# Tuning a minibinder against TssJ

TssJ is a lipoprotein of the bacterial type VI secretion system, and this version comes from a Myxococcales bacterium. The site was a stretch of its beta strands, bordered by loops and helical residues, that mixed hydrophobic and charged side chains.

Target sequence: MSRIASFGRPLLLLLATLASACGSGPTQLRVTLESERGANDDSPIPVTILVIYEDSVFDELSRLSASEWFEQAEQRKRDNPEGASFDAITREILPGQRIKEQSIELAGRQADGLVFAGYTAPGRHRARFNPAKRILVVLGVDDLTVVDLAEEE

Starting 63-residue binder: DEEERARLIQKAILRDFRLDLENGVYDSKEVYLSTRREAYQDEEFQKEVRELFAKRGYTVKFV

Predicted complex (target, then binder):
Amino acid sequence: MSRIASFGRPLLLLLATLASACGSGPTQLRVTLESERGANDDSPIPVTILVIYEDSVFDELSRLSASEWFEQAEQRKRDNPEGASFDAITREILPGQRIKEQSIELAGRQADGLVFAGYTAPGRHRARFNPAKRILVVLGVDDLTVVDLAEEE
Amino acid sequence: DEEERARLIQKAILRDFRLDLENGVYDSKEVYLSTRREAYQDEEFQKEVRELFAKRGYTVKFV
């Protein structure tokens, strides 16, 4: 008796390979933001979510503090025509606010993620995330945390 | 479920502390964490944080 199951397995591997070659990264990022009461001395917090498609750009941006990012953001956006190196999305969140999950379109390429939060207190105020995951950005009283959530089932 | 969500946040905080400890980012062997932050109000979590830092010779104070 010949084994027909082995014939079907190569077809499935071929389809998976083609999908990976045509678009190997996430096409959307799902983000929820929450801010604790009293965060940032009761001041609004600007939050930039970066999805970065080039390793050298990720290495560069991952050395910045949030204050350095916000100082450099406009110049870096001008140097990034058509979003070739990164996508940047900025939101402002009020202390105690929750912004329900939003879906952000991505380029479908492999990417790394950074979040910068514009706290007035000194600090790095930067967190790395995996753009292939649903994330929760928690704006704590004096710093942020990014939580990887389980994939939607 | 609020308890499961709180634990996910706690695990993310521990992950970040491990990375920072591995990367040597702390200038002092004494680390201060504000109990105004909700996650740092959990006594069991405080214990986990203290143990993580103590392995590297750091003292954590929740203020």
């Amino acid at each position: 008796m010949s084994r027909i199951a082995s014939f079907g397995r190569p077809l499935l591997l071929l389809l998976a390979t083609l999908a990976s070659a045509c678009g190997s990264g996430p096409t959307q990022l799902r983000v929820t933001l929450e801010s604790e009461r009293g965060a940032n001395d009761d001041s609004p917090i600007p939050v930039t979510i970066l999805v970065i498609y080039e390793d050298s750009v990720f290495d560069e941006l991952s050395r910045l503090s949030a204050s350095e990012w916000f100082e450099q953001a406009e110049q870096r956006k001008r140097d990034n025509p058509e979003g070739a190196s990164f996508d940047a999305i900025t939101r402002e969140i009020l202390p105690g606010q929750r912004i329900k999950e939003q879906s952000i379109e991505l380029a479908g390429r492999q990417a790394d993620g950074l979040v910068f939060a514009g706290y007035t207190a000194p600090g790095r105020h930067r967190a790395r995330f995996n753009p292939a995951k649903r994330i929760l950005v928690v704006l704590g009283v004096d710093d942020l945390t990014v939580v990887d959530l389980a994939e939607e089932e | 479920d609020e308890e499961e969500r709180a634990r996910l946040i706690q695990k993310a905080i521990l992950r970040d502390f491990r990375l920072d400890l591995e990367n040597g980012v702390y200038d002092s062997k004494e680390v201060y964490l504000s109990t105004r932050r909700e996650a740092y109000q959990d006594e069991e979590f405080q214990k986990e944080v203290r143990e993580l830092f103590a392995k590297r010779g750091y003292t954590v104070k929740f203020v």

Every structure and binding outcome here was computed, and none was measured. Each variant was built on the baseline, meaning the best design so far, and compared with it. Mutations always refer to the binder.

## 1. Q10K + D16E + R37N

In the binder's first helix, Q10 had no steady contact and D16 only grazed target T145, while loop residue R37 hydrogen-bonded to T145. Predicted binding was about the same, so the starting design remained the baseline.

The binder shifted, and E16 reached target A127 and R128, forming a salt bridge and a backbone hydrogen bond with the latter. K10 and N37 made no lasting contact. Gains and losses may have cancelled.

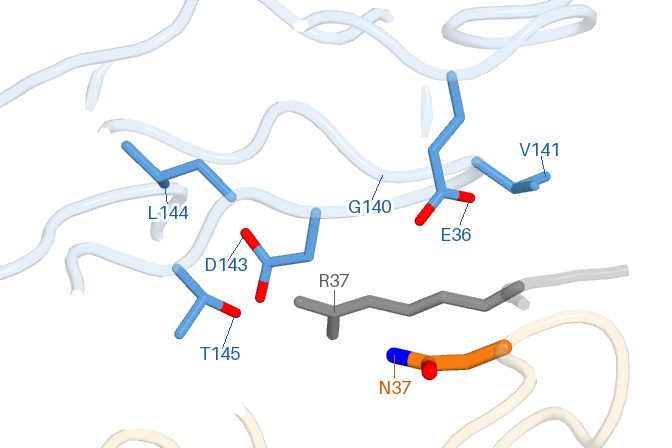
R37N near target V141, D143 and T145, with the old side chain in gray, the new one in orange and target residues in blue. Throughout, dashed lines are the polar contacts of just the one model drawn; the discussion ignores those that don't recur across predictions.

## 2. D16N

This variant changed only D16, the aspartate at the fringe of target T145. Predicted binding was far stronger, and D16N entered the baseline.

In a shifted pose, N16 hydrogen-bonded to the backbone of target R126 and R128 and packed against A127, while binder L19 reached target F58. Unlike a carboxylate, an amide can both donate and accept hydrogen bonds, which probably suited this exposed strand.

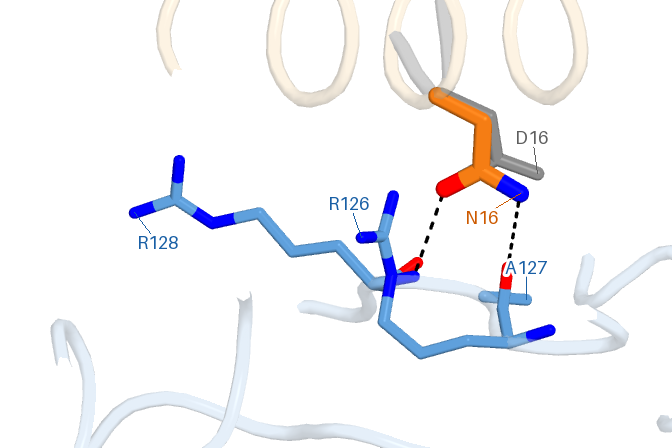
D16N beside target R126, A127 and R128.

## 3. V25F + E43P + K61E

Binder V25, in a loop, rested on target R124. E43 in the second helix and K61 in the second strand had no steady contacts. The variant ranked better, and all three mutations were kept.

F25 still lay against R124, and the other two stayed off the interface. An aromatic ring can cover more of an arginine than valine can, but no variant isolated that effect.

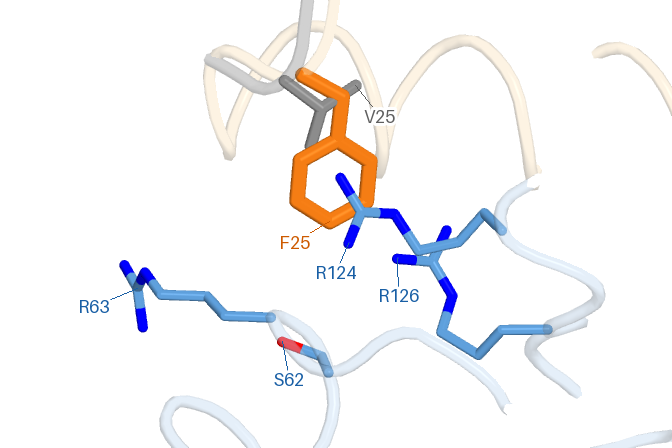
V25F among target S62, R63, R124 and R126.

## 4. A12L + F25L + R37K

A12, in the first helix, packed against target V147, F25 against R124, and R37 hydrogen-bonded to T145. Together, these mutations were expected to reduce affinity sharply, and they were dropped.

The binder could no longer be placed reliably. Crowding at position 12 or the loss of the ring at 25 were plausible causes, but they could not be separated from R37K.

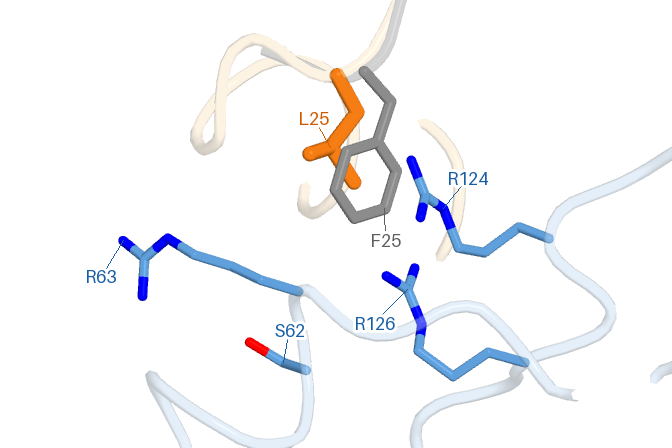
F25L with target S62, R63, R124 and R126.

## 5. L19F

Binder L19 sat on the first helix, against target F58, S62, R126 and R128. With phenylalanine there, predicted binding was stronger, giving a new baseline.

F19 touched the same residues, and binder F25 gained contact with S62, although binder N23 lost its hydrogen bonds to that serine. A broad, flat ring likely fitted better among F58 and the arginine side chains.

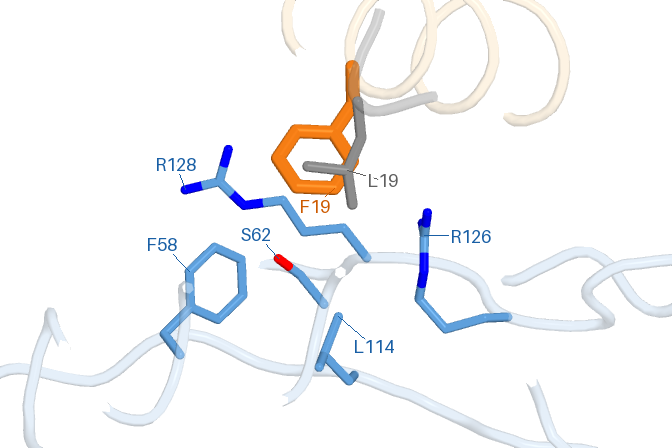
L19F surrounded by target F58, S62, R126 and R128.

## 6. A12F + N16Q + F25L

A12 touched target V147, and N16 bonded to the backbone of R126 and R128. F25 now lay on target S62 and R63, with its backbone hydrogen-bonded to R124. The combination ranked far worse and was set aside.

F12 extended to target D148, Q16 kept the backbone bond to R128 but not R126, and L25 lost S62. Binder F19 also slipped off R126. With several neighboring contacts disturbed, no single mutation could be blamed.

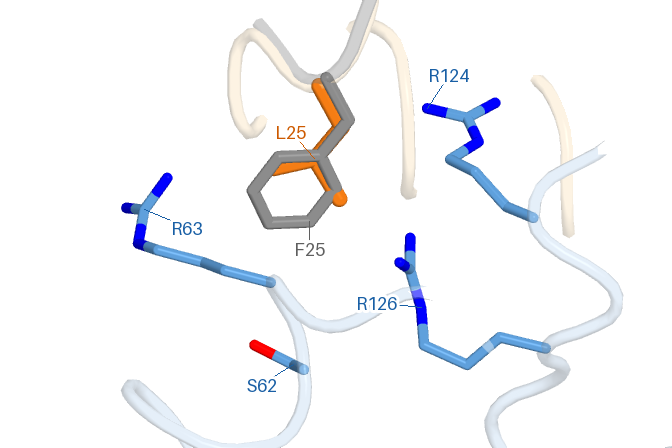
F25L next to target S62, R63, R124 and R126.

## 7. L8M + I9V + D20M

All three positions lay in the first helix. L8 brushed target V147, I9 brushed T145 and V147, and D20 formed a salt bridge with R126. Predicted binding was much weaker, so the baseline stood.

No dependable bound structure emerged. Methionine cannot replace a salt bridge, making D20M the natural suspect, though it was never tried alone.

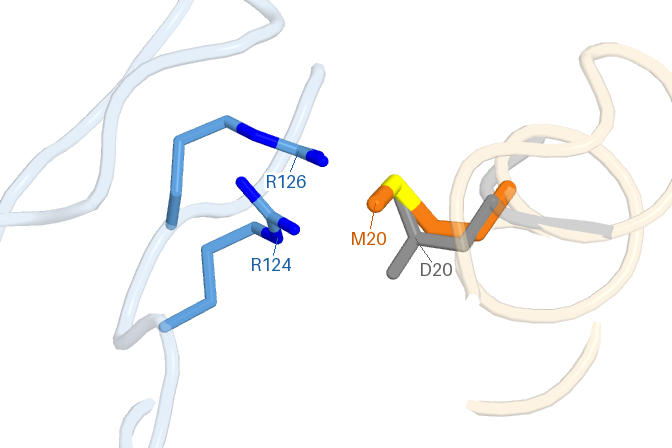
D20M near target R124 and R126.

## 8. A12R

Here A12, whose methyl group rested on target V147, was changed by itself. The arginine was expected to reduce affinity greatly and was not kept.

The model found no convincing placement. A long, charged side chain probably did not fit where the helix approached this hydrophobic strand surface. The earlier variants with leucine or phenylalanine here were also consistent with limited room.

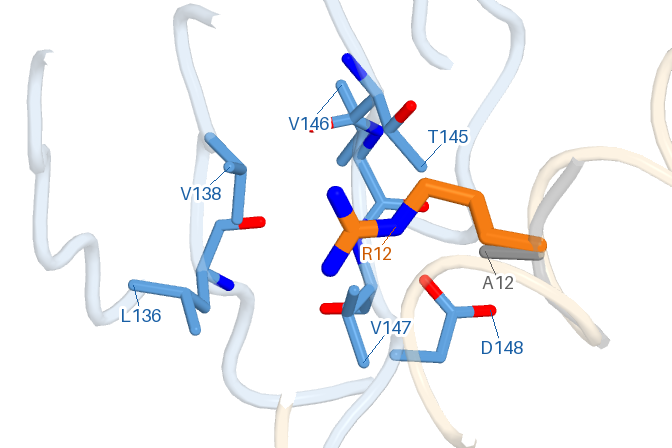
A12R facing target L136, V138, T145 and V147.

## 9. R15K + R56Y

R15, in the first helix, formed a salt bridge with target D148 and a hydrogen bond to the backbone of V146. R56, in the second helix, had no steady contact. This pair was expected to enhance affinity, and both joined the baseline.

K15 kept the salt bridge but lost the backbone bond, and Y56 stayed clear of the target. The contacts did not explain the gain, which could have come from either mutation.

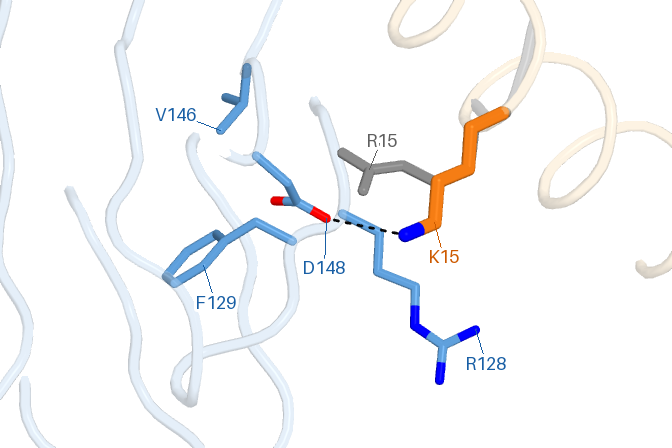
R15K near target R128, V146 and D148.

## 10. R37N

Binder R37 now packed on target D143 as well as hydrogen-bonding to T145. Replacing it left predicted binding essentially unchanged, and the arginine stayed.

N37 only skimmed target D142, which suggested that the arginine's contacts contributed little.

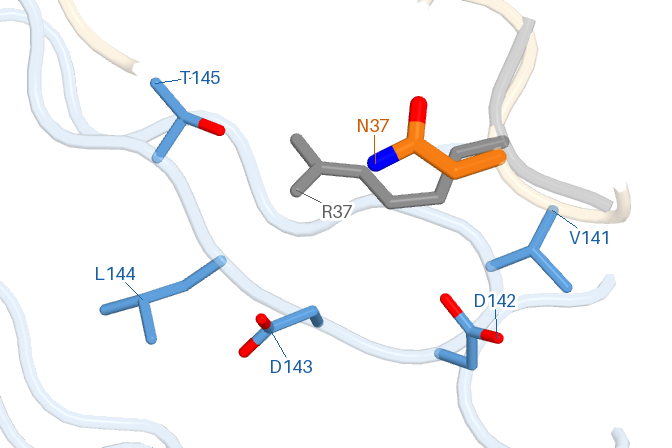
R37N beside target D142, D143 and T145.

## 11. F19M

The ring of F19 lay among target F58, S62, R126 and R128. Methionine ranked far worse, so F19 remained.

The complex could not be modelled with confidence. Hydrophobicity alone was apparently not enough, and a slim, flexible chain may have filled this surface less well than a rigid ring.

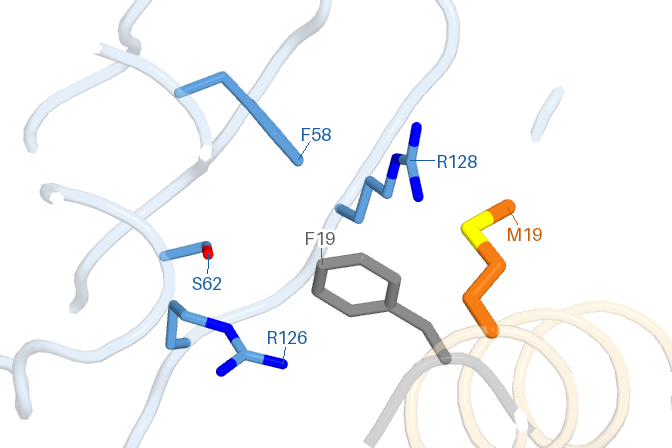
F19M with target F58, S62, R126 and R128.

## 12. N16H

N16 packed on target A127 and bonded to the backbone on either side of it. With histidine, predicted binding was weaker, and the mutation was discarded.

H16 made only glancing contact with R126 and A127, and binder F19 lost R126. The bulkier ring probably could not reproduce the amide's hydrogen-bond geometry.

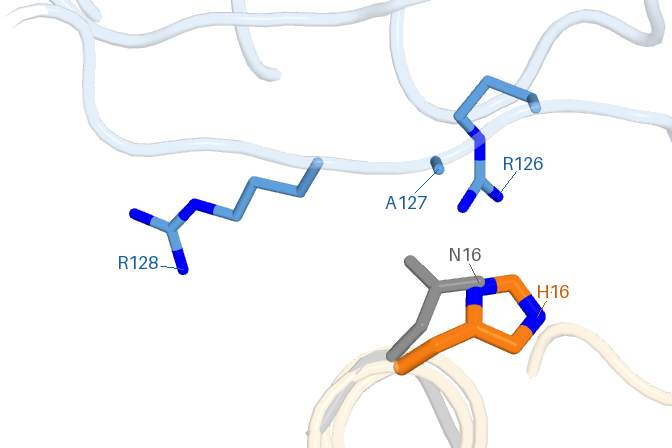
N16H against target R126, A127 and R128.

## 13. D27P + R37N + T59S

Loop residue D27 and second-strand residue T59 had no steady contacts, while R37 touched target D143 and T145. The variant ranked about level with the baseline and was not adopted.

P27 and S59 stayed away from the target, and N37 again just reached D142, reinforcing the impression that position 37 was tolerant.

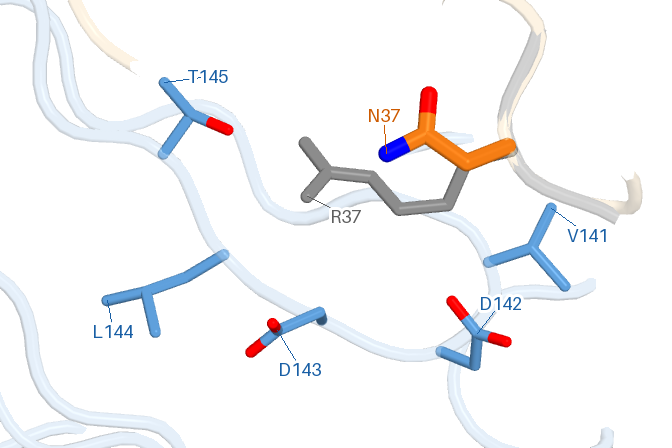
R37N near target D142, D143 and T145.

## 14. T59S

T59, which lay outside the interface, was next changed alone. Predicted binding hardly moved, and the baseline kept threonine.

Serine made no steady contact either, so the missing methyl group likely mattered little.

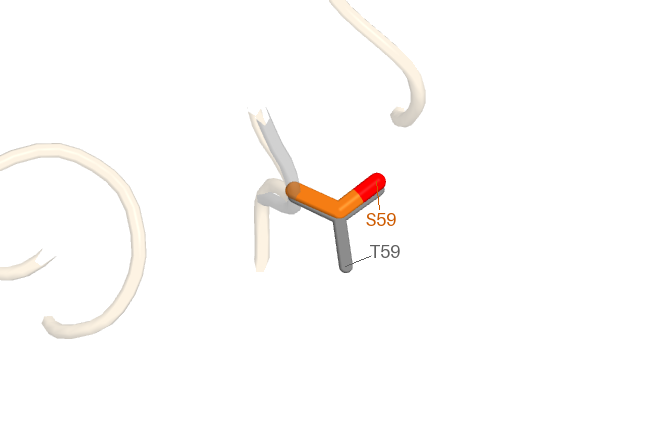
T59S, with no target residue close enough to be drawn.

## 15. N16E

This variant returned to N16 and its bonds to the backbone of target R126 and R128. Glutamate was expected to reduce affinity and was not carried forward.

E16 formed salt bridges with both arginines but kept the backbone bond only to R128. Meanwhile, binder F19 lost target F58, and F25 lost S62 and its bond to R124. The longer side chain seemed to gain charge pairs at the expense of the surrounding fit.

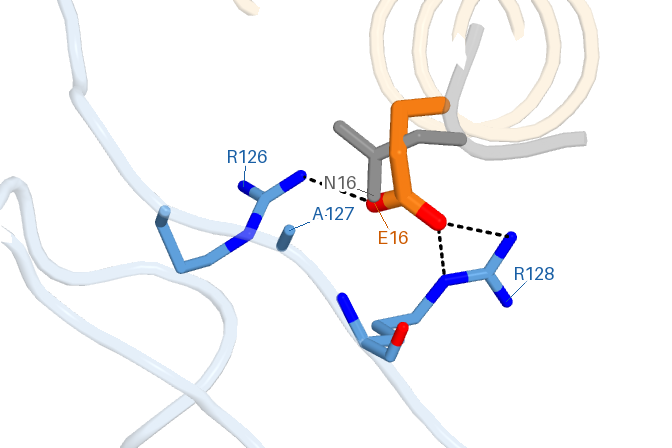
N16E beside target R126, A127 and R128.

## 16. I13P

I13, within the first helix, packed against target T145. The proline variant ranked worse, leaving the baseline in place.

P13 still touched T145, though binder R37 lost target D143. Proline lacks the backbone NH needed for helical hydrogen bonding, so it may have distorted the main binding helix.

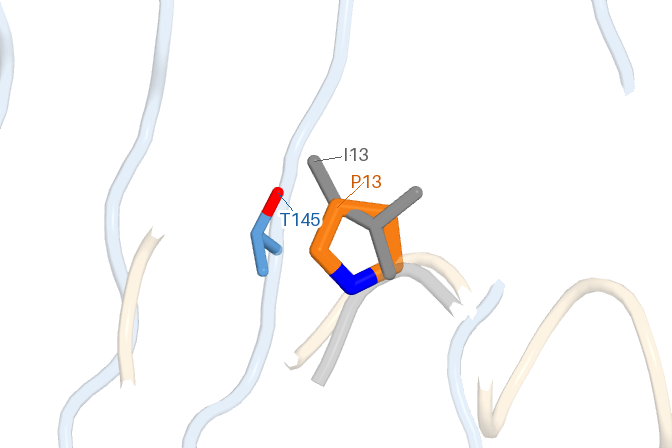
I13P next to target T145.

## What TssJ wants from a binder

The best design was variant 9, carrying R15K + D16N + L19F + V25F + E43P + R56Y + K61E. It ranked far better than the start, with a confidently predicted interface.

Final binder: DEEERARLIQKAILKNFRFDLENGFYDSKEVYLSTRREAYQDPEFQKEVRELFAKYGYTVEFV

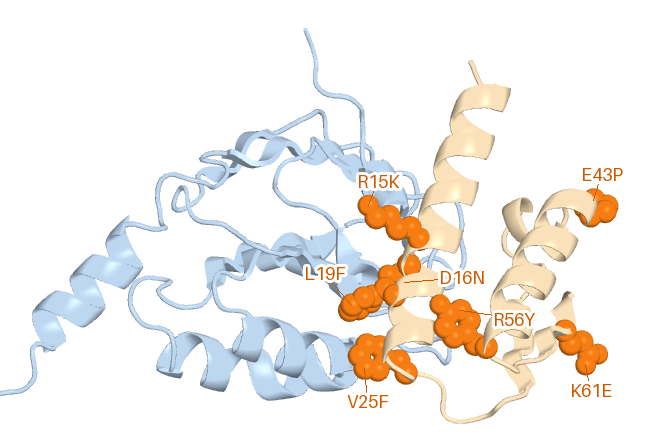
The final complex, with the target in pale blue, the binder in pale orange and the side chains that differ from the start as orange spheres.

The predictions favored an intact first helix laid along the target's strands. The clearest preferences were asparagine at binder position 16, bonding to the backbone of target R126 and R128, and phenylalanine at 19, among target F58, S62 and those arginines. They also favored keeping alanine at 12 against target V147 and isoleucine at 13 against T145.

With less direct support, they favored phenylalanine at 25 over target S62 and R63, an acid at 20 facing R126, and a positive charge at 15 facing D148. Positions 37 and 59 tolerated asparagine and serine, respectively.

The predictions argued against arginine, and probably other bulky residues, at 12, proline at 13 and methionine at 19. At 16, they preferred the short, neutral amide to histidine or an acid, even one that formed salt bridges.